Scientist: The target is PtpB, a low molecular weight protein-tyrosine-phosphatase from Staphylococcus epidermidis: MKIIFVCSGNTCRSPLAESIAKSLLPHDSIASRGLFAVEGQAISKESLELIHKYDLPEPSRAQAFHIDDLDADIILTMTQAHKDLIFSMYGRQSNVFTLNEYVGDTQEIDDPFGGSFDVYEQTYTKIYDLVDKIKFKHE

The starting design is a 73-residue minibinder: MTERERAEELMRALREGARLLARSPETEPEGYREFARVVAEMRQLSDPELYAQVAEVIEESLERADRARLRRQ

The predicted pose of the binder on its target:
Amino acid sequence: MKIIFVCSGNTCRSPLAESIAKSLLPHDSIASRGLFAVEGQAISKESLELIHKYDLPEPSRAQAFHIDDLDADIILTMTQAHKDLIFSMYGRQSNVFTLNEYVGDTQEIDDPFGGSFDVYEQTYTKIYDLVDKIKFKHE
Amino acid sequence: MTERERAEELMRALREGARLLARSPETEPEGYREFARVVAEMRQLSDPELYAQVAEVIEESLERADRARLRRQ
Repeated sequence: MKIIFVCSGNTCRSPLAESIAKSLLPHDSIASRGLFAVEGQAISKESLELIHKYDLPEPSRAQAFHIDDLDADIILTMTQAHKDLIFSMYGRQSNVFTLNEYVGDTQEIDDPFGGSFDVYEQTYTKIYDLVDKIKFKHE
Repeated sequence: MTERERAEELMRALREGARLLARSPETEPEGYREFARVVAEMRQLSDPELYAQVAEVIEESLERADRARLRRQ
């Protein structure tokens, strides 16, 4: 399946989700996007440190979300606001979910930007737990 | 109108959209329409610095509005 993770800038949360999913879902096509991404921007230092710490596949550089991305099999946003903005931009889409709702969890993935490395690591752990549940949803 | 003036107008629209998102569930659709319009129009900016400035404001505005929405629940 082609799965796209979406946040705002594609530098903190969605690159972590991409790297984790490439490791946990090796047979799926994994990408990430930002609704307001600056094309080619490097991922945050803290997210890169986590990727290295846990020996994860490296994510792509920041890419903006475009209408062609709606052709993915599943689009997973970090927050409800991201999902609702996609719906406002493109209309209701049957393949767009928050990551937490897709796997039956109630907590969104908060933005760690400006926080300590420990805040980033808590975000990593939350994303890992949610992404790990995706394979049971698809089986 | 210059691209700088257009970017400033977009950032003002984002503040209004954020206010609508935070205010009530009934004004959320109007707020998201403002953000959606800004996303469409900001992509027409040719100056990457102006694009980045609008992107920073919309990111902050959207995250703040989402937190305000969660506090209402």

Where do they meet?

Colleague: All structures and binding effects here are computed, not measured. Binder helices 2 and 3 cover a largely hydrophobic target patch formed by F36, A81, L85 and M89. Helix 3 also passes the target's S8 and R13 and an acidic loop carrying E108, D110 and D111. Each trial compares a swap in the binder with the parent, the best design so far.

Scientist: What does L70→S do on helix 3?

Colleague: Predicted binding is weaker, so leucine stays. It only grazes target E108, and serine makes no lasting contact. Nearby, binder R69 trades its salt bridge with target E108 for one with D84, which may contribute.

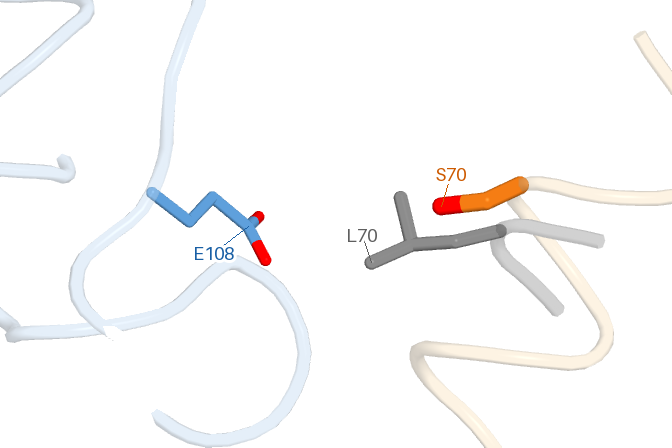
L70→S near target E108, with the old side chain gray, the new one orange and target residues blue. Dashes in these pictures mark polar contacts in a single prediction; the text follows the consensus of the predictions, so the two can differ.

Scientist: And I58→V, on the same helix?

Colleague: It is predicted to bind worse and is dropped. Both side chains rest against target F36. Binder D66 loses a hydrogen bond to the target's A81 backbone, and binder R69 its salt bridge, though why removing one carbon does this is unclear.

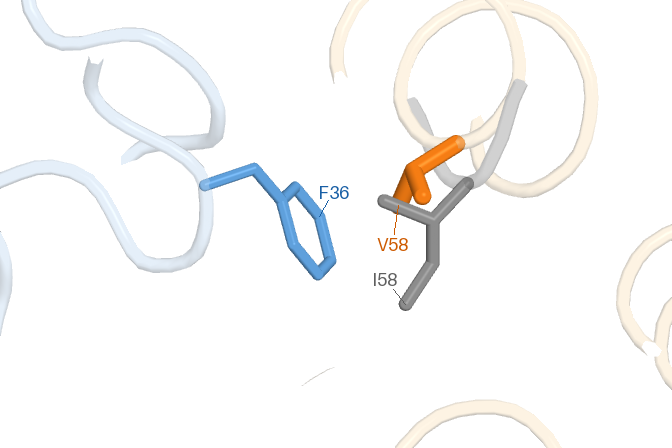
I58→V beside target F36.

Scientist: What about E60→R, also on helix 3?

Colleague: Computed binding goes up, making this the parent. Glutamate has no stable partner, whereas arginine forms a salt bridge with target D111 and lies against F113. A long, positive side chain plausibly suits this acidic loop.

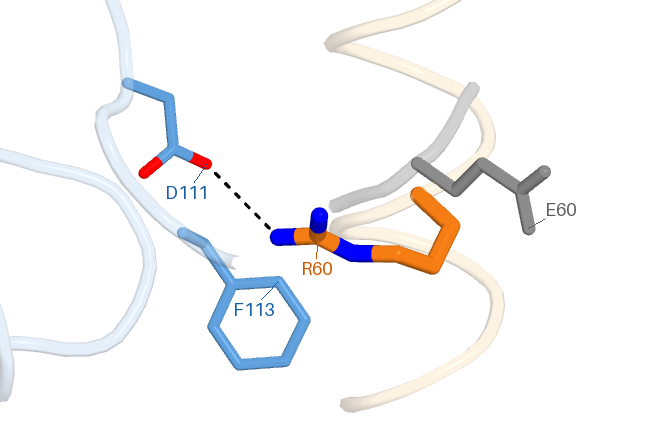
E60→R with target D111 and F113.

Scientist: How does L70→R fare?

Colleague: Predicted binding is slightly stronger, and the swap is kept. Where leucine merely brushes target E108, arginine forms salt bridges with both E108 and D110. Charge pairing again seems the likely reason.

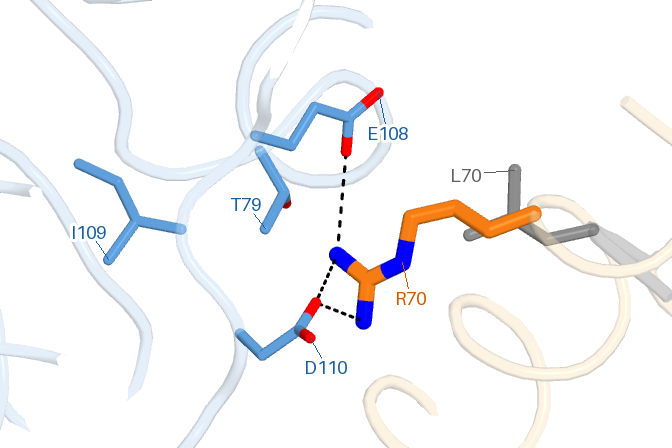
L70→R with target T79, E108, I109 and D110.

Scientist: What happens with R33→T, on helix 2?

Colleague: The predicted effect is negative, so arginine remains. Its backbone hydrogen bond with target S88 gives way to a faint contact, although binder Y32 gains a hydrogen bond to target D84. Threonine is less comfortable in helices and may shift the backbone.

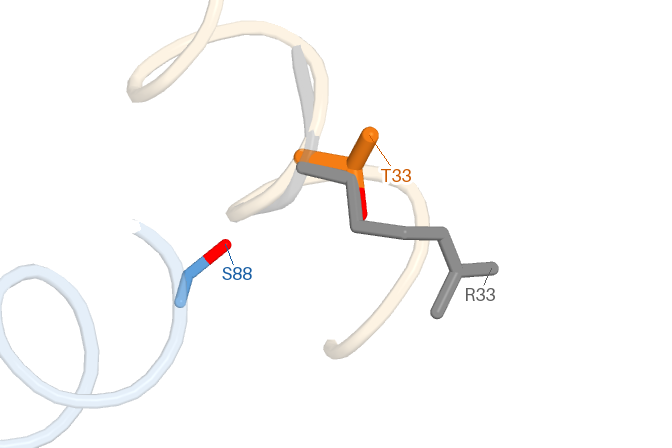
R33→T beside target S88.

Scientist: And L62→M, back on helix 3?

Colleague: Predicted binding is about the same, and the parent stands. Leucine contacts target F36 and A81, while methionine also reaches H82 and L85. Perhaps the cost of ordering a flexible chain offsets its wider reach.

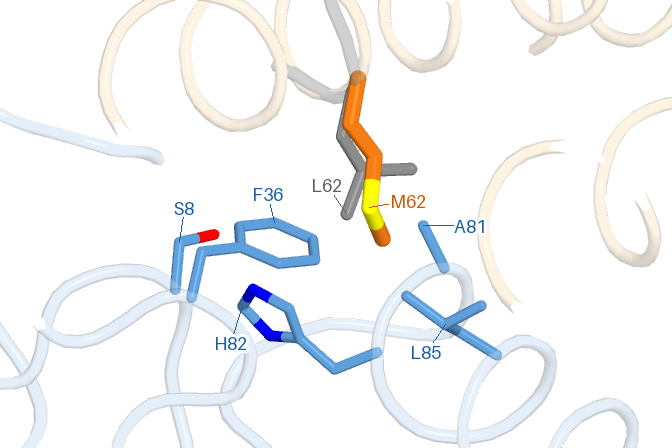
L62→M among target S8, F36, A81, H82 and L85.

Scientist: What does I58→A give?

Colleague: A better predicted binder, which becomes the parent. Alanine still touches target F36, binder F35 and A55 now join it there, and binder E63 gains a hydrogen bond to target H82. Alanine favors helices and lacks the branching that isoleucine and valine share, which may let its neighbors settle closer. Given the valine result, smaller is not automatically better.

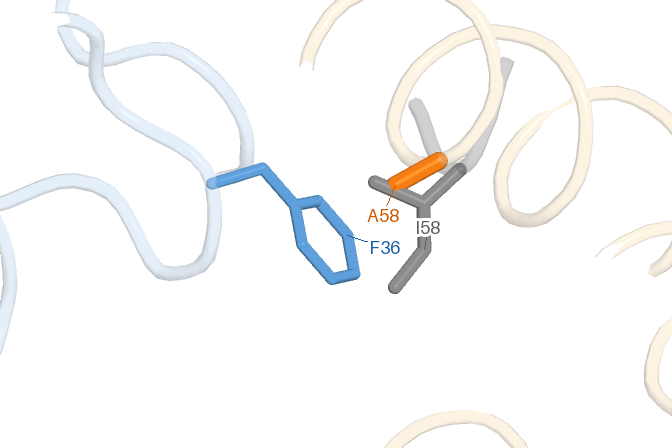
I58→A beside target F36.

Scientist: How about R43→Y, on helix 2?

Colleague: Predicted binding is probably weaker, so arginine stays. Tyrosine keeps the hydrogen bond to the target's F65 backbone and lies against A64 and H66, but lacks arginine's hydrogen bond to H66. Binder R60 also loses its target contacts, and either loss could matter.

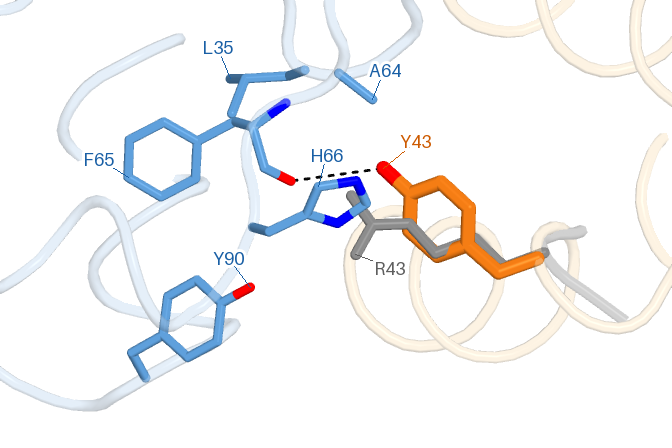
R43→Y with target L35, A64, F65, H66 and Y90.

Scientist: And Y51→I, early in helix 3?

Colleague: Computed binding hardly moves, and the swap is not kept. Tyrosine hydrogen-bonds to the target's A37 backbone and leans on V38, while isoleucine only skims V38. Those tyrosine contacts appear dispensable.

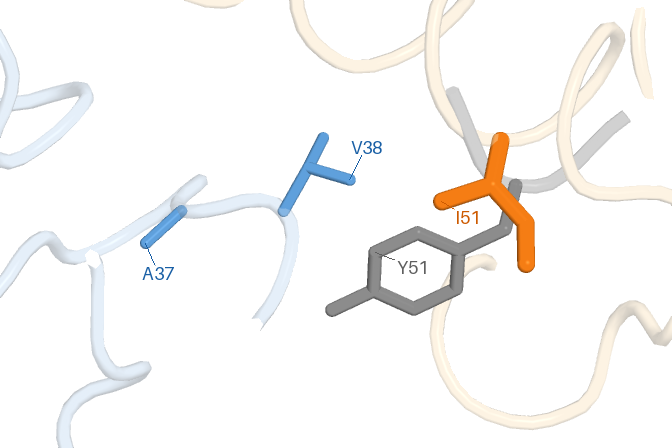
Y51→I near target A37 and V38.

Scientist: What does E59→N do, further along that helix?

Colleague: The predicted effect is neutral, leaving the parent in place. Asparagine removes a negative charge near target D111 and hydrogen-bonds to S8 and the G9 backbone. However, binder A55 and L62 lose touch with target F36, possibly cancelling the benefit.

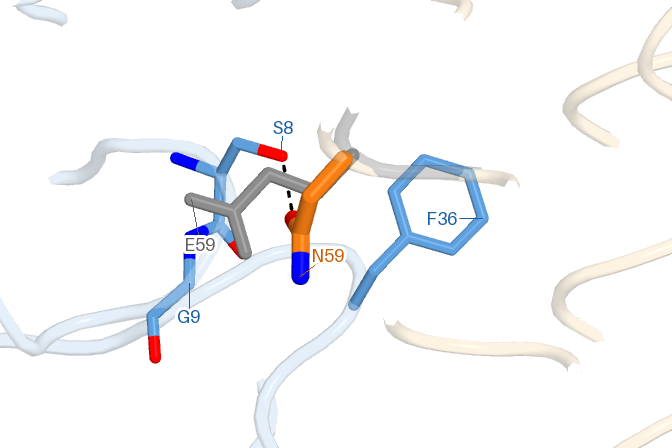
E59→N with target S8, G9 and F36.

Scientist: And A55→V, a turn earlier?

Colleague: It is probably a poorer predicted binder, so alanine remains. Valine keeps the contact with target F36 and adds V38, but binder R60 parts from target D111 and F113. The added bulk may nudge the helix out of position.

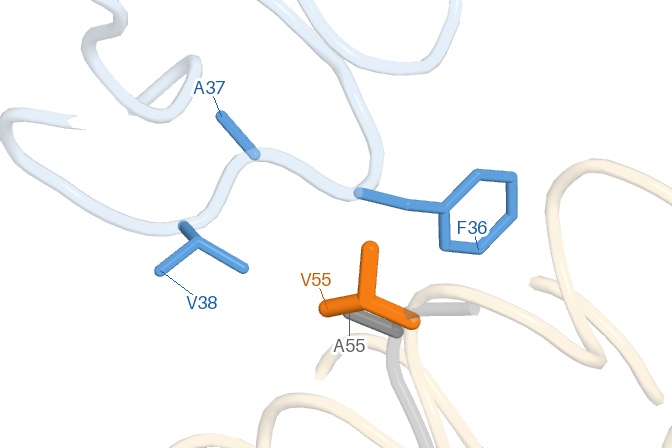
A55→V with target F36, A37 and V38.

Scientist: What comes of R60→H?

Colleague: Predicted binding is essentially unchanged, and arginine is retained. Histidine still sits against target F113 but has no salt bridge to D111. So the earlier gain here may owe more to covering F113, or to removing glutamate, than to the bridge itself.

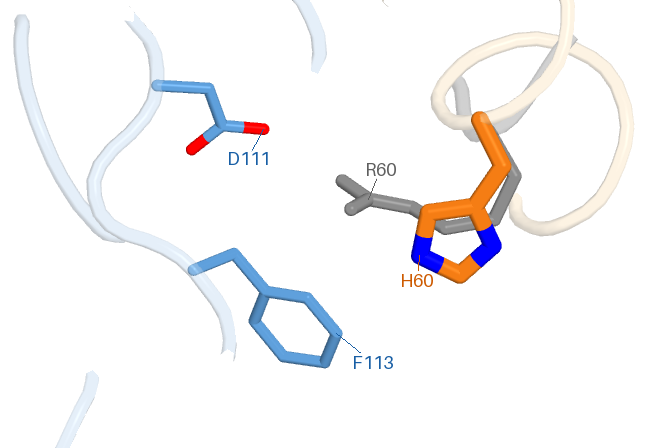
R60→H with target D111 and F113.

Scientist: How does the Y51→W trial go?

Colleague: It is predicted to bind about as well, so tyrosine stays. Tryptophan gives up the hydrogen bond to target A37 and the packing on V38, and just grazes A37. Binder E63 also loses its links to target R13 and H82. The contacts don't explain why this costs so little.

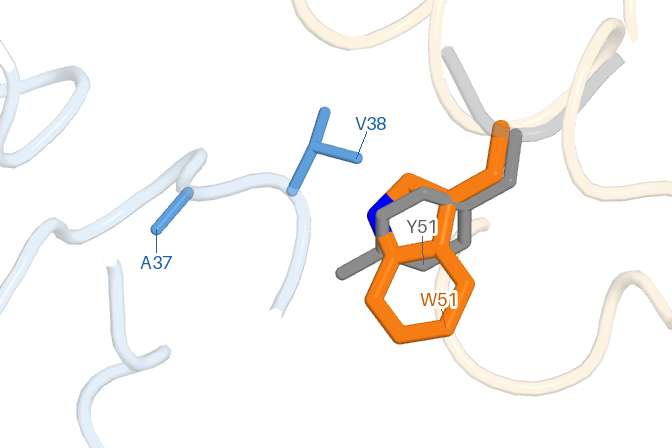
Y51→W near target A37 and V38.

Scientist: And L62→F?

Colleague: Predicted binding is stronger, and this becomes the parent. In the previous parent leucine touches only target F36, whereas phenylalanine spans F36, A81, H82 and L85. Methionine reaches the same residues without benefit, albeit in an earlier parent, so the rigid, flat ring may fill this space better.

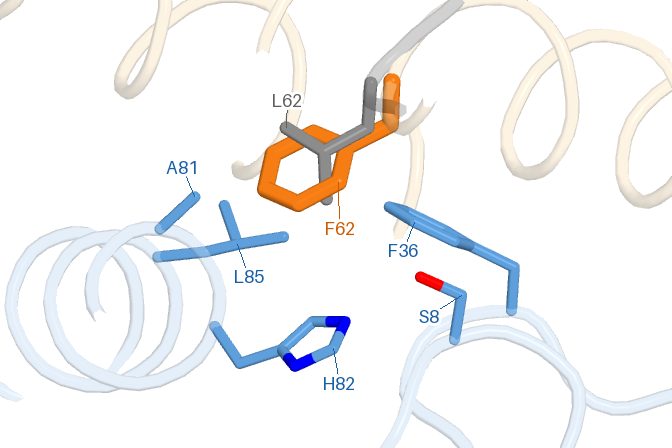
L62→F among target S8, F36, A81, H82 and L85.

Scientist: What about D66→I, one turn further on?

Colleague: Computed binding stays level, and the swap is left out. Isoleucine keeps aspartate's contact with target A81 and removes a like charge near E108. Binder F62 slips off target H82, perhaps offsetting that relief.

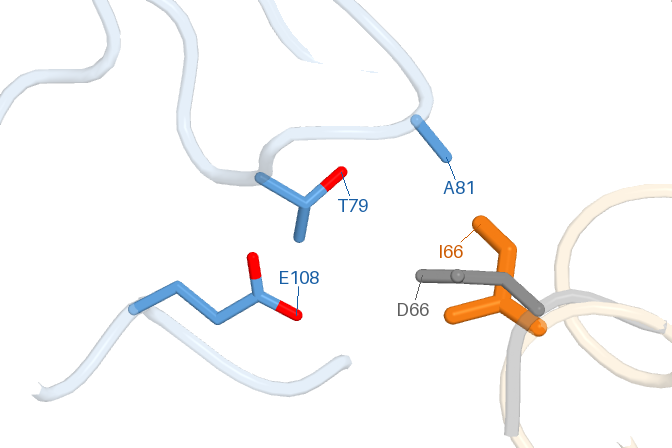
D66→I with target T79, A81 and E108.

Scientist: And next door, R67→E?

Colleague: There is little predicted effect, so the parent holds. Arginine has only a marginal contact with target D111, and glutamate has none that persists. The position seems too peripheral for its charge to count.

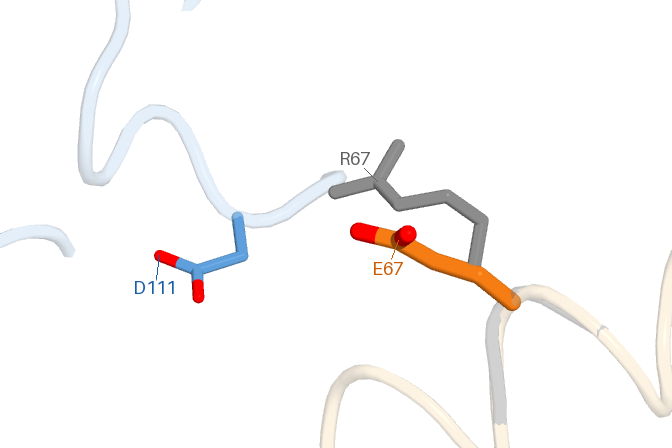
R67→E near target D111.

Scientist: What does D66→V do?

Colleague: It is a comparable predicted binder, and aspartate stays. Like isoleucine, valine rests on target A81 and removes the charge, while binder F62 loses target H82. Neither branched hydrophobic residue offers a net advantage.

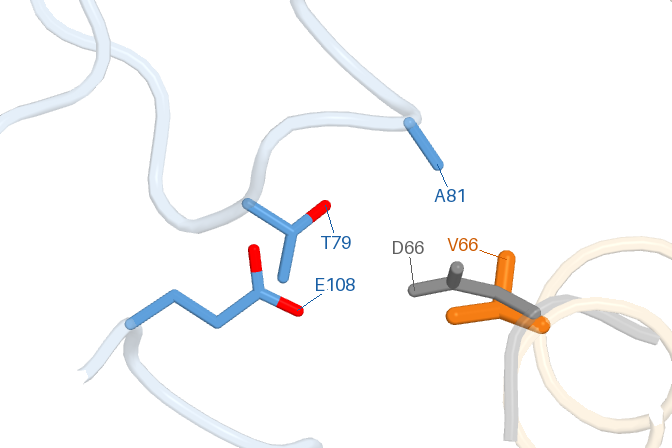
D66→V with target T79, A81 and E108.

Scientist: How does E59→A fare?

Colleague: Predicted binding is much the same, so glutamate remains. Alanine keeps the contact with target F36 but not S8, and binder R60 loses its salt bridge to target D111. This again suggests that the bridge is not essential.

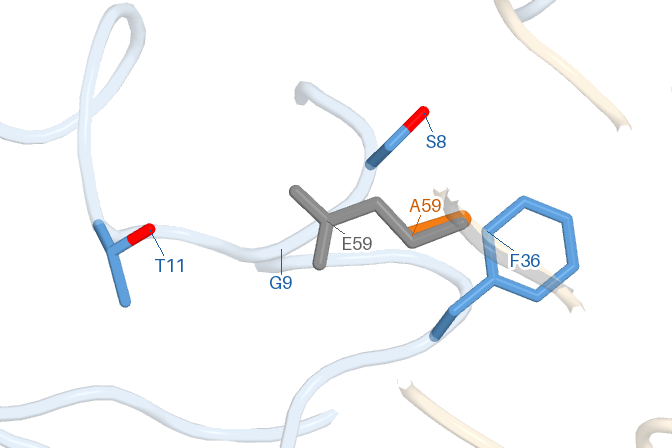
E59→A with target S8, G9, T11 and F36.

Scientist: And Y51→L?

Colleague: Computed binding holds steady, and the parent is unchanged. In this parent tyrosine scarcely reaches target A37 and V38, and leucine makes no sustained contact, so there is apparently little to lose.

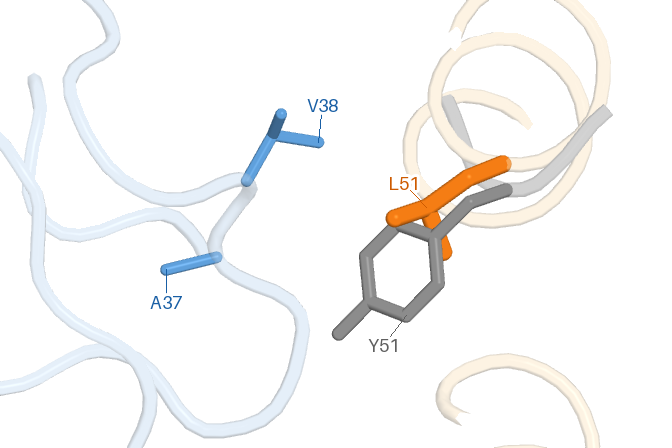
Y51→L near target A37 and V38.

Scientist: Which variant ranks best overall?

Colleague: The one carrying I58→A + E60→R + L62→F + L70→R. It is predicted to bind far better than the start, with a confidently modelled interface. Its sequence is: MTERERAEELMRALREGARLLARSPETEPEGYREFARVVAEMRQLSDPELYAQVAEVAERSFERADRARRRRQ

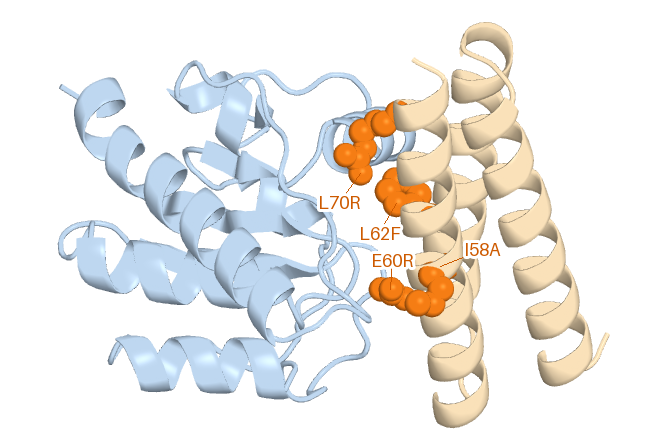
The final complex, with the target pale blue, the binder pale orange and the side chains that differ from the start as orange spheres.

Scientist: So what does this target want from a binder?

Colleague: The predictions favor a close hydrophobic fit around target F36, A81 and L85, with an aromatic ring at binder position 62 and small alanines at 58 and probably 55. Binder Y32, F35, A36 and V39 extend that surface toward target S88 and M89, though no swap tests them.

Around this core, they favor arginine at binder position 70, facing the acidic loop, and arginine or histidine at 60, against target F113. Arginine is also preferred to threonine at 33, and probably to tyrosine at 43, where it hydrogen-bonds to target F65 and H66. Binder E63, also untested, links to target S8, R13 and H82.

They disfavor isoleucine or valine at binder position 58, probably valine at 55, glutamate at 60 and serine at 70. Positions 51, 59, 66 and 67 tolerate the swaps tried without gain. Extra contacts alone do not ensure stronger predicted binding, so judge each side chain together with what its neighbors gain or lose.